The target is the ribonuclease VapC from Microbacteriaceae.

Target sequence: MIIVDTNVWSESLRPQPDQAVLAWLREQHREAHLAVTTVHELQFGVLNMPEGARKESLERAVSRMLVQLAPRVISYDYAAAIAHAELRHHARETGRAISSEDGQILAIAALNGASIATRNVRDFDGFGVPIVNPWEAS

Starting antibody Fv, numbered sequentially along each chain: VH: QVQLQQSGAELVKPGASVKLSCKASGYISPASNMNWVRQRPEQGLEWIGWITLYYGNTQYNEKFKGKATLTTDTSSSTAYMQLSRLTSEDSAVYFCARQVGYVGMAYWGQGTLVTVSA VL: DIVMTQSPATLSVTPGDRVSLSCRASQSILSSLHWYQQKSHESPRLLIKYASELESGIPSRFSGSGSGSDFTLSINSVEPEDVGVYYCQNLYSLPFTFGAGTKLELK

The two are predicted to dock like this:
């Protein structure tokens, strides 16, 4: 199981997506999952766009993506909340910063024994969850 | 305090299977993984794989796929590793090591010696 | 797989010596490296987390440094009880690979 971060899914929505990232997503199609947090981030990102044709086009694209990915969404449940609290406490004790969103994704990944696929490897490094960078994978 | 108690030494014949256990005591975070590590005589450490103690999800080093099978019994806080089709190359000490939350393998069991002899 | 290369393979020391053990990763692992000590007939013991964080209960004569692909474990003043094998471990990506170890022994 690989929890794929928002920036990796978002790459497929760009006008000229990185073909290596798209190939990586195709190769990982059975293992690739997303935290419910990523659903929130994708939807919020679209809602924040200026009104116009580009926003409407991206709304449709994100809607289609989320329907297709619905069976692969992993919820932030009771156990994830406990794991997240422990992660946040550890981050405080070691002087590491972590956003609430990245903390949720880390907790979900840790709880499920998953790796995280992300471009922002530094945001997730140091929390005991293995990392894959699809931009640097062969 | 977290402590890990492993099962006793095993002497087995080639082709047999063996099931090793590792019992955790103390608080067990839902994000805990039980790791298994092999150390062959006069050699270093090899990561075999892990299993999440809450959901039983596994990750294996590809080298050990088909050789090792990891399971858990969450009611007893016990992790198991079955080693299949043993050969003399599988003679080693096998450690369990618990990853606590986000800090790596901080807690190690005492190790279980497996000897494969005709 | 990320290959962890440790040097030297064996280090002979006198008590009181300052020593440094090297570990190199085959690619950047940022700071996701742990150091372990294994004494004869014992389980490995975690010494250093994430390249430089001293584990609770470990003597302050131990320290770690480095990031990226080059890491160092230092012992400020070696004591006889420090004899054993020292391993570094990649925690950046699966599989979690260990170095071959550096054996620390007394002259």
């Amino acid at each position: 199981m690989i929890i794929v971060d928002t920036n990796v899914w978002s790459e497929s929505l760009r006008p000229q997506p990185d073909q290596a990232v798209l190939a990586w997503l195709r190769e990982q199609h059975r293992e690739a999952h997303l935290a419910v947090t990523t659903v929130h981030e994708l939807q919020f990102g679209v809602l924040n766009m200026p009104e116009g044709a580009r926003k409407e086009s991206l709304e449709r694209a994100v809607s289609r993506m989320l329907v297709q990915l619905a069976p692969r969404v992993i919820s932030y449940d009771y156990a994830a909340a406990i794991a997240h609290a422990e992660l946040r406490h550890h981050a405080r004790e070691t002087g590491r910063a972590i956003s609430s969103e990245d903390g949720q994704i880390l907790a979900i990944a840790a709880l499920n024994g998953a790796s995280i696929a992300t471009r922002n490897v530094r945001d997730f490094d140091g929390f005991g969850v293995p990392i894959v960078n699809p931009w640097e994978a062969s | 305090q977290v402590q890990l108690q492993q099962s006793g030494a095993e002497l087995v014949k080639p082709g047999a299977s063996v099931k090793l256990s590792c019992k955790a005591s103390g608080y067990i975070s839902p994000a805990s993984n039980m790791n298994w590590v092999r150390q062959r005589p006069e050699q270093g450490l090899e990561w075999i794989g892990w299993i999440t103690l809450y959901y039983g999800n596994t990750q294996y080093n590809e080298k050990f796929k088909g050789k090792a099978t990891l399971t858990t019994d969450t009611s007893s806080s016990t992790a198991y590793m079955q080693l299949s089709r043993l050969t003399s190359e599988d003679s080693a000490v096998y450690f369990c090591a618990r990853q606590v939350g986000y800090v790596g393998m901080a807690y190690w069991g005492q190790g279980t010696l497996v000897t494969v002899s005709a | 797989d990320i290959v962890m290369t440790q040097s030297p393979a064996t280090l002979s020391v006198t008590p009181g010596d300052r020593v440094s053990l090297s570990c190199r990763a085959s690619q950047s692992i940022l700071s996701s490296l742990h150091w372990y000590q294994q004494k004869s007939h014992e389980s490995p013991r975690l010494l250093i987390k994430y390249a430089s964080e001293l584990e609770s209960g470990i003597p302050s004569r131990f320290s770690g440094s480095g990031s990226g692909s080059d890491f160092t474990l230092s012992i400020n003043s070696v004591e006889p009880e420090d004899v054993g094998v020292y391993y570094c471990q990649n925690l950046y990506s699966l599989p979690f690979t260990f170095g071959a170890g550096t054996k620390l022994e007394l002259k």

All structures and binding outcomes here are computed predictions, untested by experiment.

## Design 1

Heavy-chain A31I/S32D ranked higher than the starting design and became the running best. In CDR-H1, Ala31 had touched only target Ala110, whereas the larger isoleucine also reached Ala83 and Leu111. Position 32 made no stable contact before or after. Fuller coverage of this nonpolar helical surface plausibly helped, although the edits were not separated.

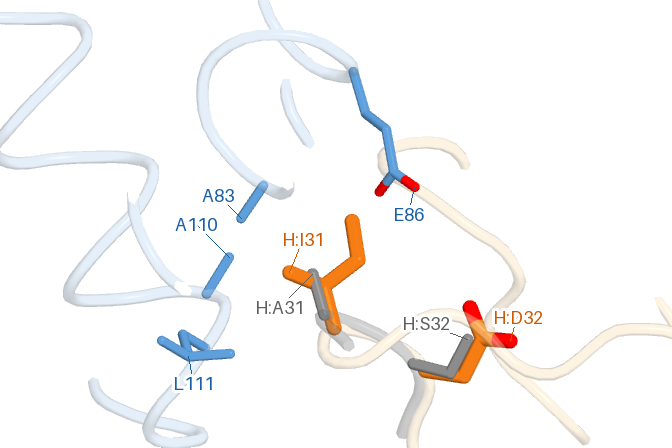
Heavy-chain A31I/S32D near target Ala83, Glu86, Ala110 and Leu111, with old side chains gray, new ones orange and target residues blue. Each close-up shows one of several predicted models, with close polar atoms joined by dashes; the text counts only contacts that most of the models share.

## Design 2

With heavy-chain Y55F and light-chain L30R, predicted binding was much weaker. Phe55 in CDR-H2 kept target Leu111 and added Ala79. Arg30 in CDR-L1 retained Val121 and Arg122 and formed a salt bridge with Asp125. These gains did not explain the decline, but heavy-chain Ile31 lost target Leu111, and heavy-chain Tyr102 lost Ala83 and Glu86.

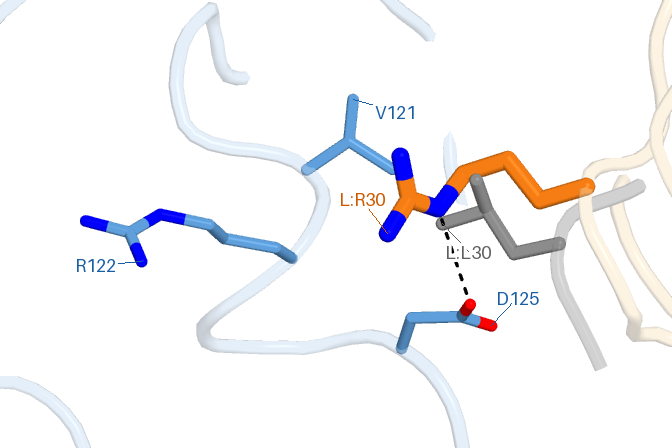
Light-chain L30R beside target Val121, Arg122 and Asp125.

## Design 3

Heavy-chain Y27F/Y102E was predicted to be severely damaging. No reliable binding pose emerged. Tyr27 had only grazed target Glu86, but Tyr102 in CDR-H3 had hydrogen-bonded to the Ala83 backbone and lain against Glu86, Leu87, His90, Leu106, Ala110 and Phe127. A carboxylate probably suited this largely hydrophobic pocket poorly.

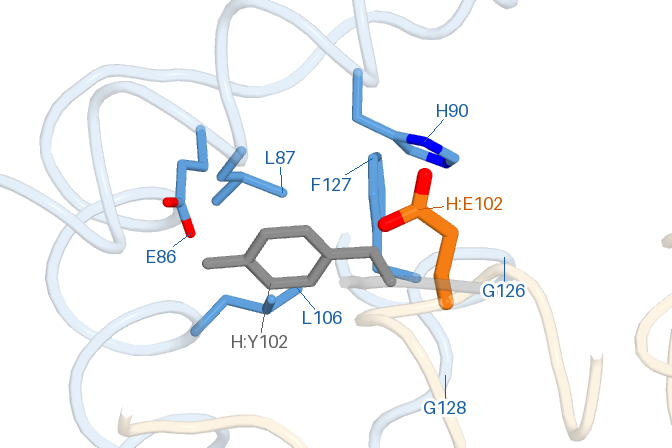
Heavy-chain Y102E overlaid on the earlier pose, near target Glu86, Leu87, His90 and Phe127.

## Design 4

Computed binding went down sharply with heavy-chain Y55F/Y102D. The complex could not be modelled with confidence. Phenylalanine preserved the ring that had met target Leu111, so the likelier cause was Asp102, too short to fill the tyrosine's pocket and charged like nearby target Glu86.

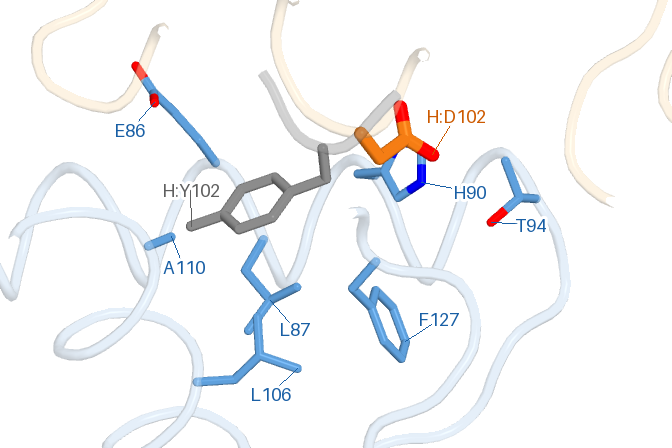
Heavy-chain Y102D superimposed on the earlier pose, near target Glu86, Leu87, Leu106 and Phe127.

## Design 5

Heavy-chain Y55E/Y102R ranked far lower. Its placement on the target was also uncertain. Since either charge at position 102 accompanied a large decline, losing the ring may have mattered more than the sign. Glu55 might additionally have been repelled by target Asp77.

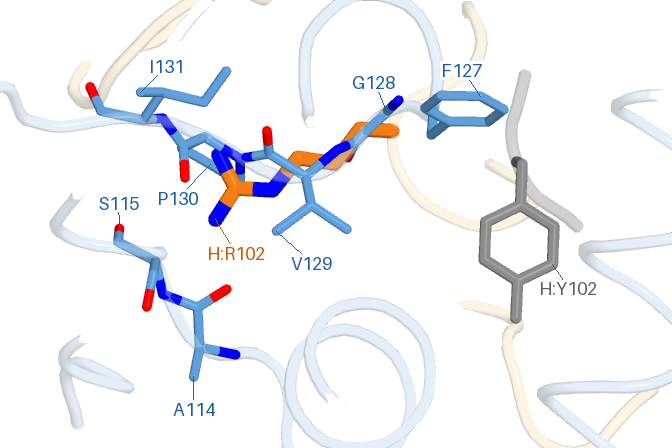
Heavy-chain Y102R placed on the earlier pose, near target Phe127, Gly128 and Pro130.

## Design 6

Light-chain L91D/Y92M was markedly inferior by the score. It yielded no dependable pose. In CDR-L3, Tyr92 had rested on target Ile131 and shared a backbone hydrogen bond with it, while Leu91 had no persistent contact. Removing the ring or introducing a charge beside it could have unsettled the loop.

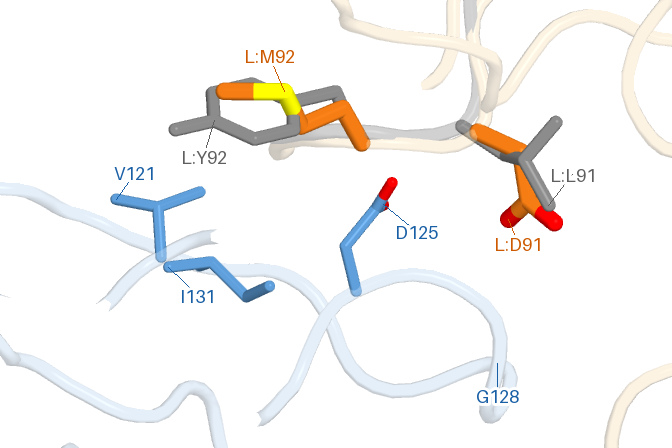
Light-chain L91D/Y92M with target Val121, Asp125, Gly128 and Ile131.

## Design 7

Predicted binding was weaker for heavy-chain Y27W with light-chain Y50W. Trp27, like the tyrosine, only brushed target Glu86. In CDR-L2, Trp50 lay against Gly126 and Gly128 but lacked the tyrosine's hydrogen bond to the Gly128 backbone, suggesting that this exposed loop favored a well-placed hydroxyl over extra bulk.

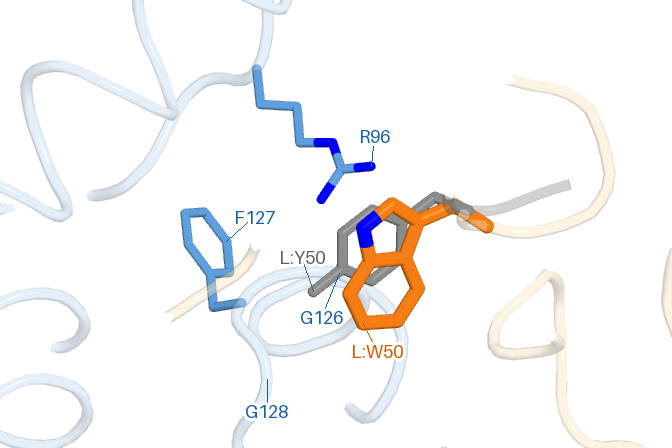
Light-chain Y50W beside target Gly126, Phe127 and Gly128.

## Design 8

Heavy-chain W50L/Y55W sent computed binding steeply down. Trp50 in CDR-H2 had covered target Gly113 and Pro130 and hydrogen-bonded to the Gly113 backbone. Leucine, smaller and without a side-chain donor, kept none of this. Trp55 retained Leu111 and added Ala79, making position 50 the more probable cause.

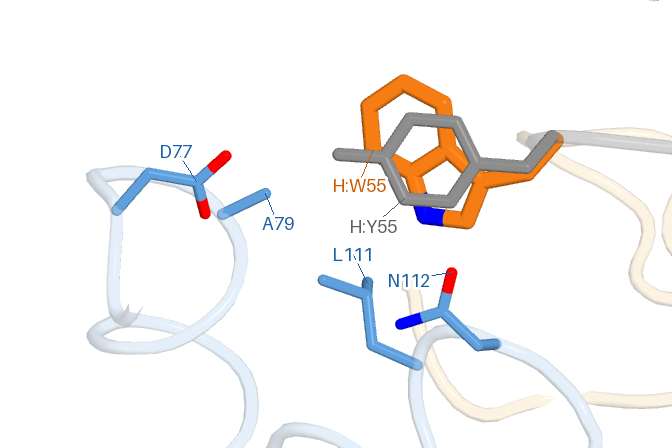
Heavy-chain Y55W near target Asp77, Ala79, Leu111 and Asn112.

## Design 9

Heavy-chain S29Q/Y55F ranked below the running best. Ser29 in CDR-H1 had hydrogen-bonded to target Glu86, which the longer glutamine scarcely reached. Phe55 still met Leu111, while heavy-chain Gln99 lost its bond to the target Gly128 backbone. A short donor appeared to fit position 29 better.

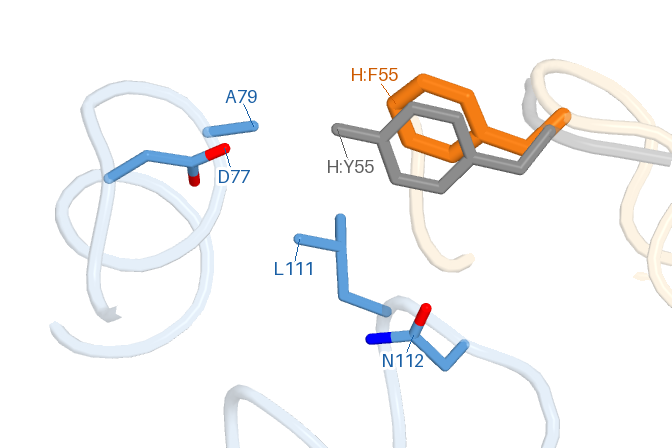
Heavy-chain Y55F near target Asp77, Ala79, Leu111 and Asn112.

## Design 10

Heavy-chain Y102W with light-chain Y92W was predicted to be strongly damaging. Both tryptophans kept the old contacts, with Trp102 adding target Ala107 and Trp92 adding Val121 and Asp125. However, heavy-chain Trp50 and Gln99 lost their hydrogen bonds to the target backbone, and light-chain Glu53 its salt bridge to target Arg96. The larger rings may have displaced the surrounding interface.

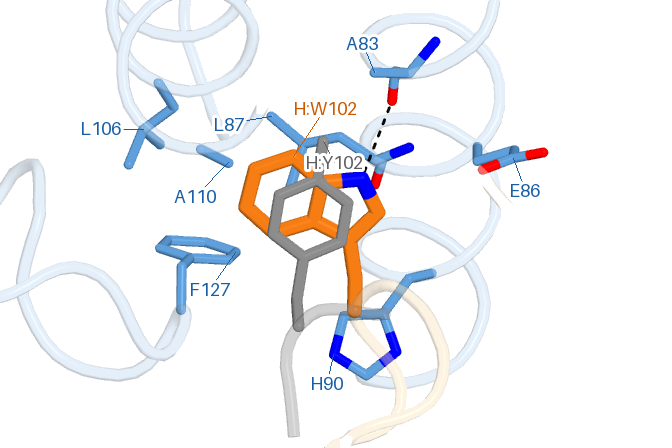
Heavy-chain Y102W among target Ala83, Glu86, Leu87, His90, Leu106, Ala110 and Phe127.

## Design 11

For heavy-chain I31F with light-chain Y92R, predicted binding was far weaker. No trustworthy pose was obtained. Phenylalanine may have crowded the isoleucine's site at target Ala83, Ala110 and Leu111, or arginine may have substituted poorly for the ring on Ile131.

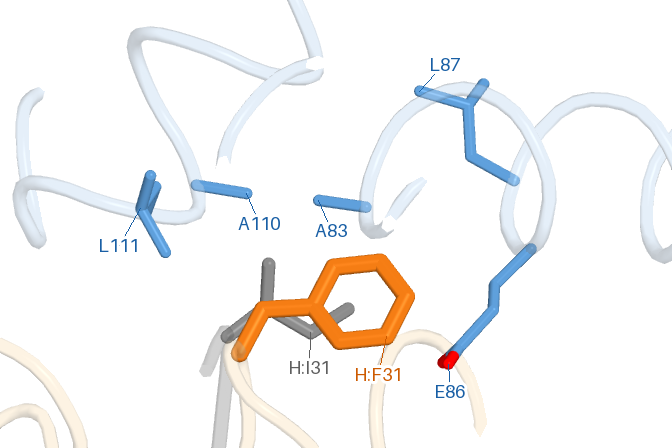
Heavy-chain I31F near target Ala83, Leu87, Ala110 and Leu111.

## Design 12

Heavy-chain I31R with light-chain S93I ranked much lower. Arg31 kept target Ala83 and Ala110 and formed a salt bridge with Glu86, but gave up Leu111. Light-chain position 93 remained at the fringe of target Pro130 and Ile131. The ion pair perhaps failed to repay the cost of placing a charge on a nonpolar patch.

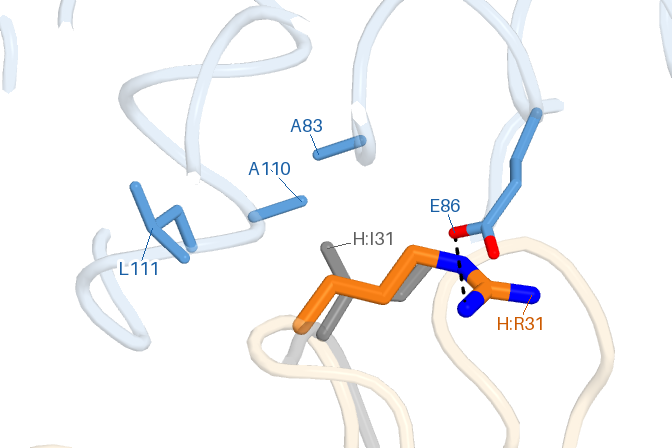
Heavy-chain I31R beside target Ala83, Glu86, Ala110 and Leu111.

## Design 13

Heavy-chain Y55K with light-chain S32E was predicted to be advantageous and, added to the design 1 edits, became the running best. Lys55 kept the contact with target Leu111 and gained a hydrogen bond to Asn112, consistent with its nonpolar stem and polar tip. In CDR-L1, Glu32 exchanged the serine's hydrogen bond to target Asp125 for one to the Gly126 backbone, lying against Asp125 despite their like charges. Neither edit could be credited alone.

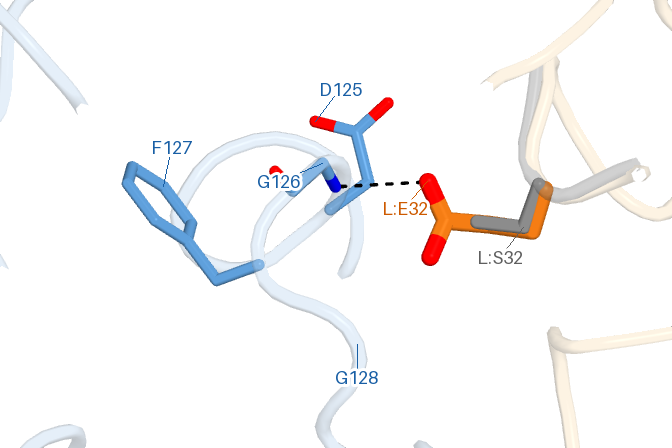
Light-chain S32E beside target Asp125, Gly126, Phe127 and Gly128.

## Design 14

Computed binding went up with heavy-chain P30Y and light-chain L91V, and both were carried forward. Pro30 had touched only target Ile82, whereas the tyrosine spanned Ala79, Ile82 and Leu111. Val91 lost the leucine's marginal contact with Pro130. Heavy-chain Gln99 regained its bond to target Gly128, lost in design 13. Broader hydrophobic coverage may have outweighed heavy-chain Tyr27 losing target Glu86, and heavy-chain Tyr102 losing Ala83 and Glu86.

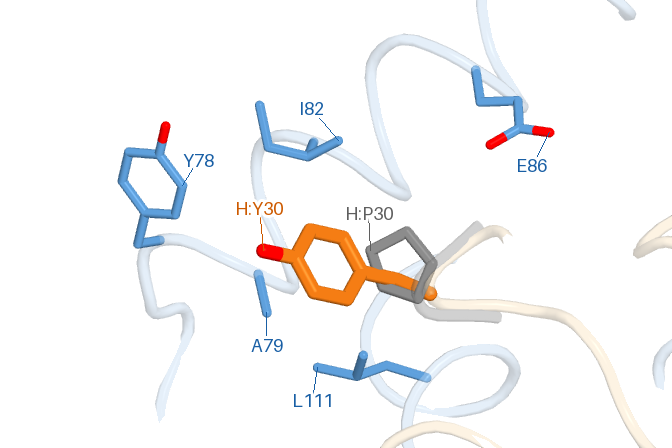
Heavy-chain P30Y near target Tyr78, Ala79, Ile82 and Leu111.

## Design 15

Heavy-chain Y30W/Y102H was inferior by the score to the new running best. Trp30 kept target Ala79 and Ile82 but traded Leu111 for Tyr78. The smaller, more polar His102 kept Phe127 and lost His90. Aromatic character alone seemed insufficient, with ring size and shape also mattering.

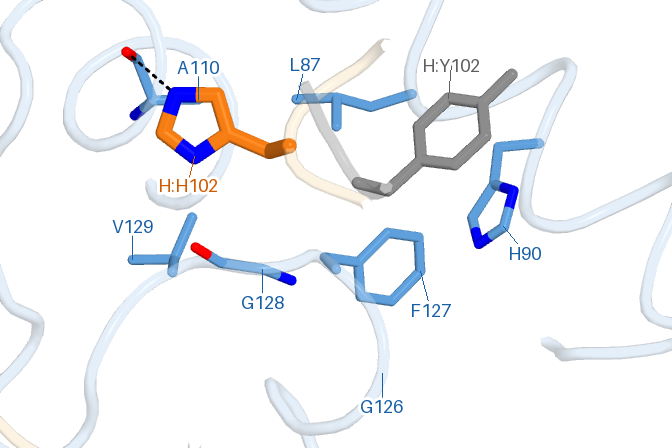
Heavy-chain Y102H near target Leu87, His90, Ala110 and Phe127.

## Design 16

Heavy-chain K55R with light-chain E32P ranked lower. Arg55 preserved the lysine's contacts and added a salt bridge to target Asp77. Pro32 still touched Asp125 but lost the hydrogen bond to the Gly126 backbone. That loss, or proline's constraint on CDR-L1, may have outweighed the new ion pair.

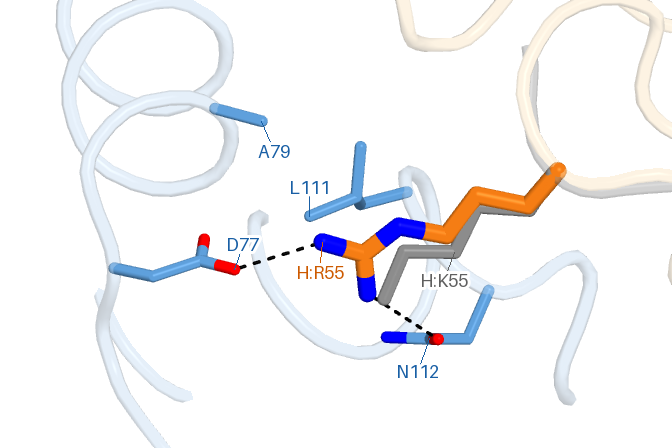
Heavy-chain K55R beside target Asp77, Ala79, Leu111 and Asn112.

## Design 17

With heavy-chain N57F and light-chain L30M, predicted binding was weaker. Asn57 in CDR-H2 had hydrogen-bonded to both the backbone and side chain of target Asn112, whereas phenylalanine could only rest against it. Met30 reproduced the leucine's contacts with Val121, Arg122 and Asp125, so the lost hydrogen bonds offered the simpler explanation.

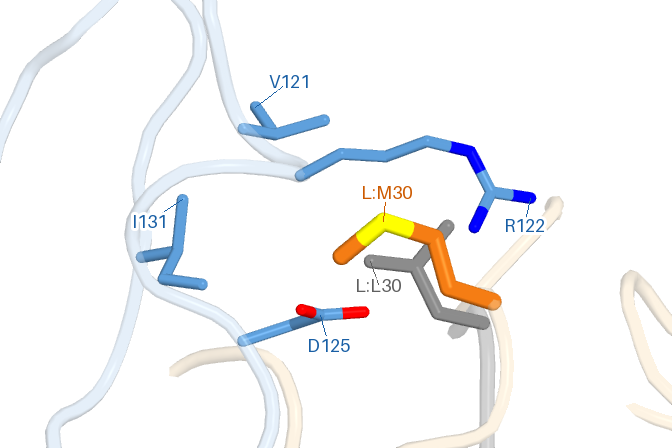
Light-chain L30M beside target Val121, Arg122 and Asp125.

## Overall best and target preferences

Design 14, carrying heavy-chain P30Y/A31I/S32D/Y55K and light-chain S32E/L91V, was best overall. It ranked far higher than the start, with a confidently predicted interface.

Final sequence: VH: QVQLQQSGAELVKPGASVKLSCKASGYISYIDNMNWVRQRPEQGLEWIGWITLYKGNTQYNEKFKGKATLTTDTSSSTAYMQLSRLTSEDSAVYFCARQVGYVGMAYWGQGTLVTVSA VL: DIVMTQSPATLSVTPGDRVSLSCRASQSILSELHWYQQKSHESPRLLIKYASELESGIPSRFSGSGSGSDFTLSINSVEPEDVGVYYCQNVYSLPFTFGAGTKLELK

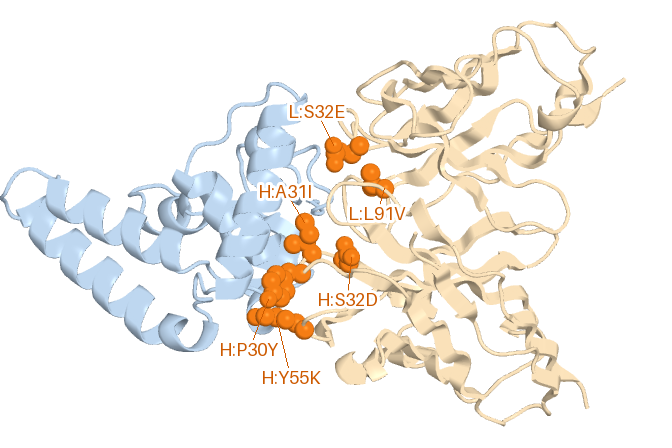
The final complex, with the target pale blue, the binder pale orange and side chains differing from the start as orange spheres.

Because edits came in pairs, preferences at single positions remained inferences. On the target's helices, the predictions favored fitted hydrophobic side chains: heavy-chain Tyr30 over Ala79, Ile82 and Leu111, Ile31 over Ala83, Leu87 and Ala110, and Tyr102 against His90 and loop residue Phe127. Along the target's loops, they favored rings that also made hydrogen bonds: heavy-chain Trp50 at Gly113, light-chain Tyr50 at Gly128 and, through its backbone, light-chain Tyr92 at Ile131. Light-chain Leu30 covered target Val121, and light-chain Leu94 and Phe96 covered Pro130.

Polar side chains were favored where they reached a partner: heavy-chain Ser29 at target Glu86, heavy-chain Lys55 and Asn57 at Asn112, and light-chain Glu32 at Gly126. The predictions argued against charge at heavy-chain positions 31 and 102, enlarging the interface tyrosines to tryptophan, and giving up hydrogen bonds merely for bulk. New salt bridges to target Asp77, Glu86 or Asp125 were not enough to make a design rank higher.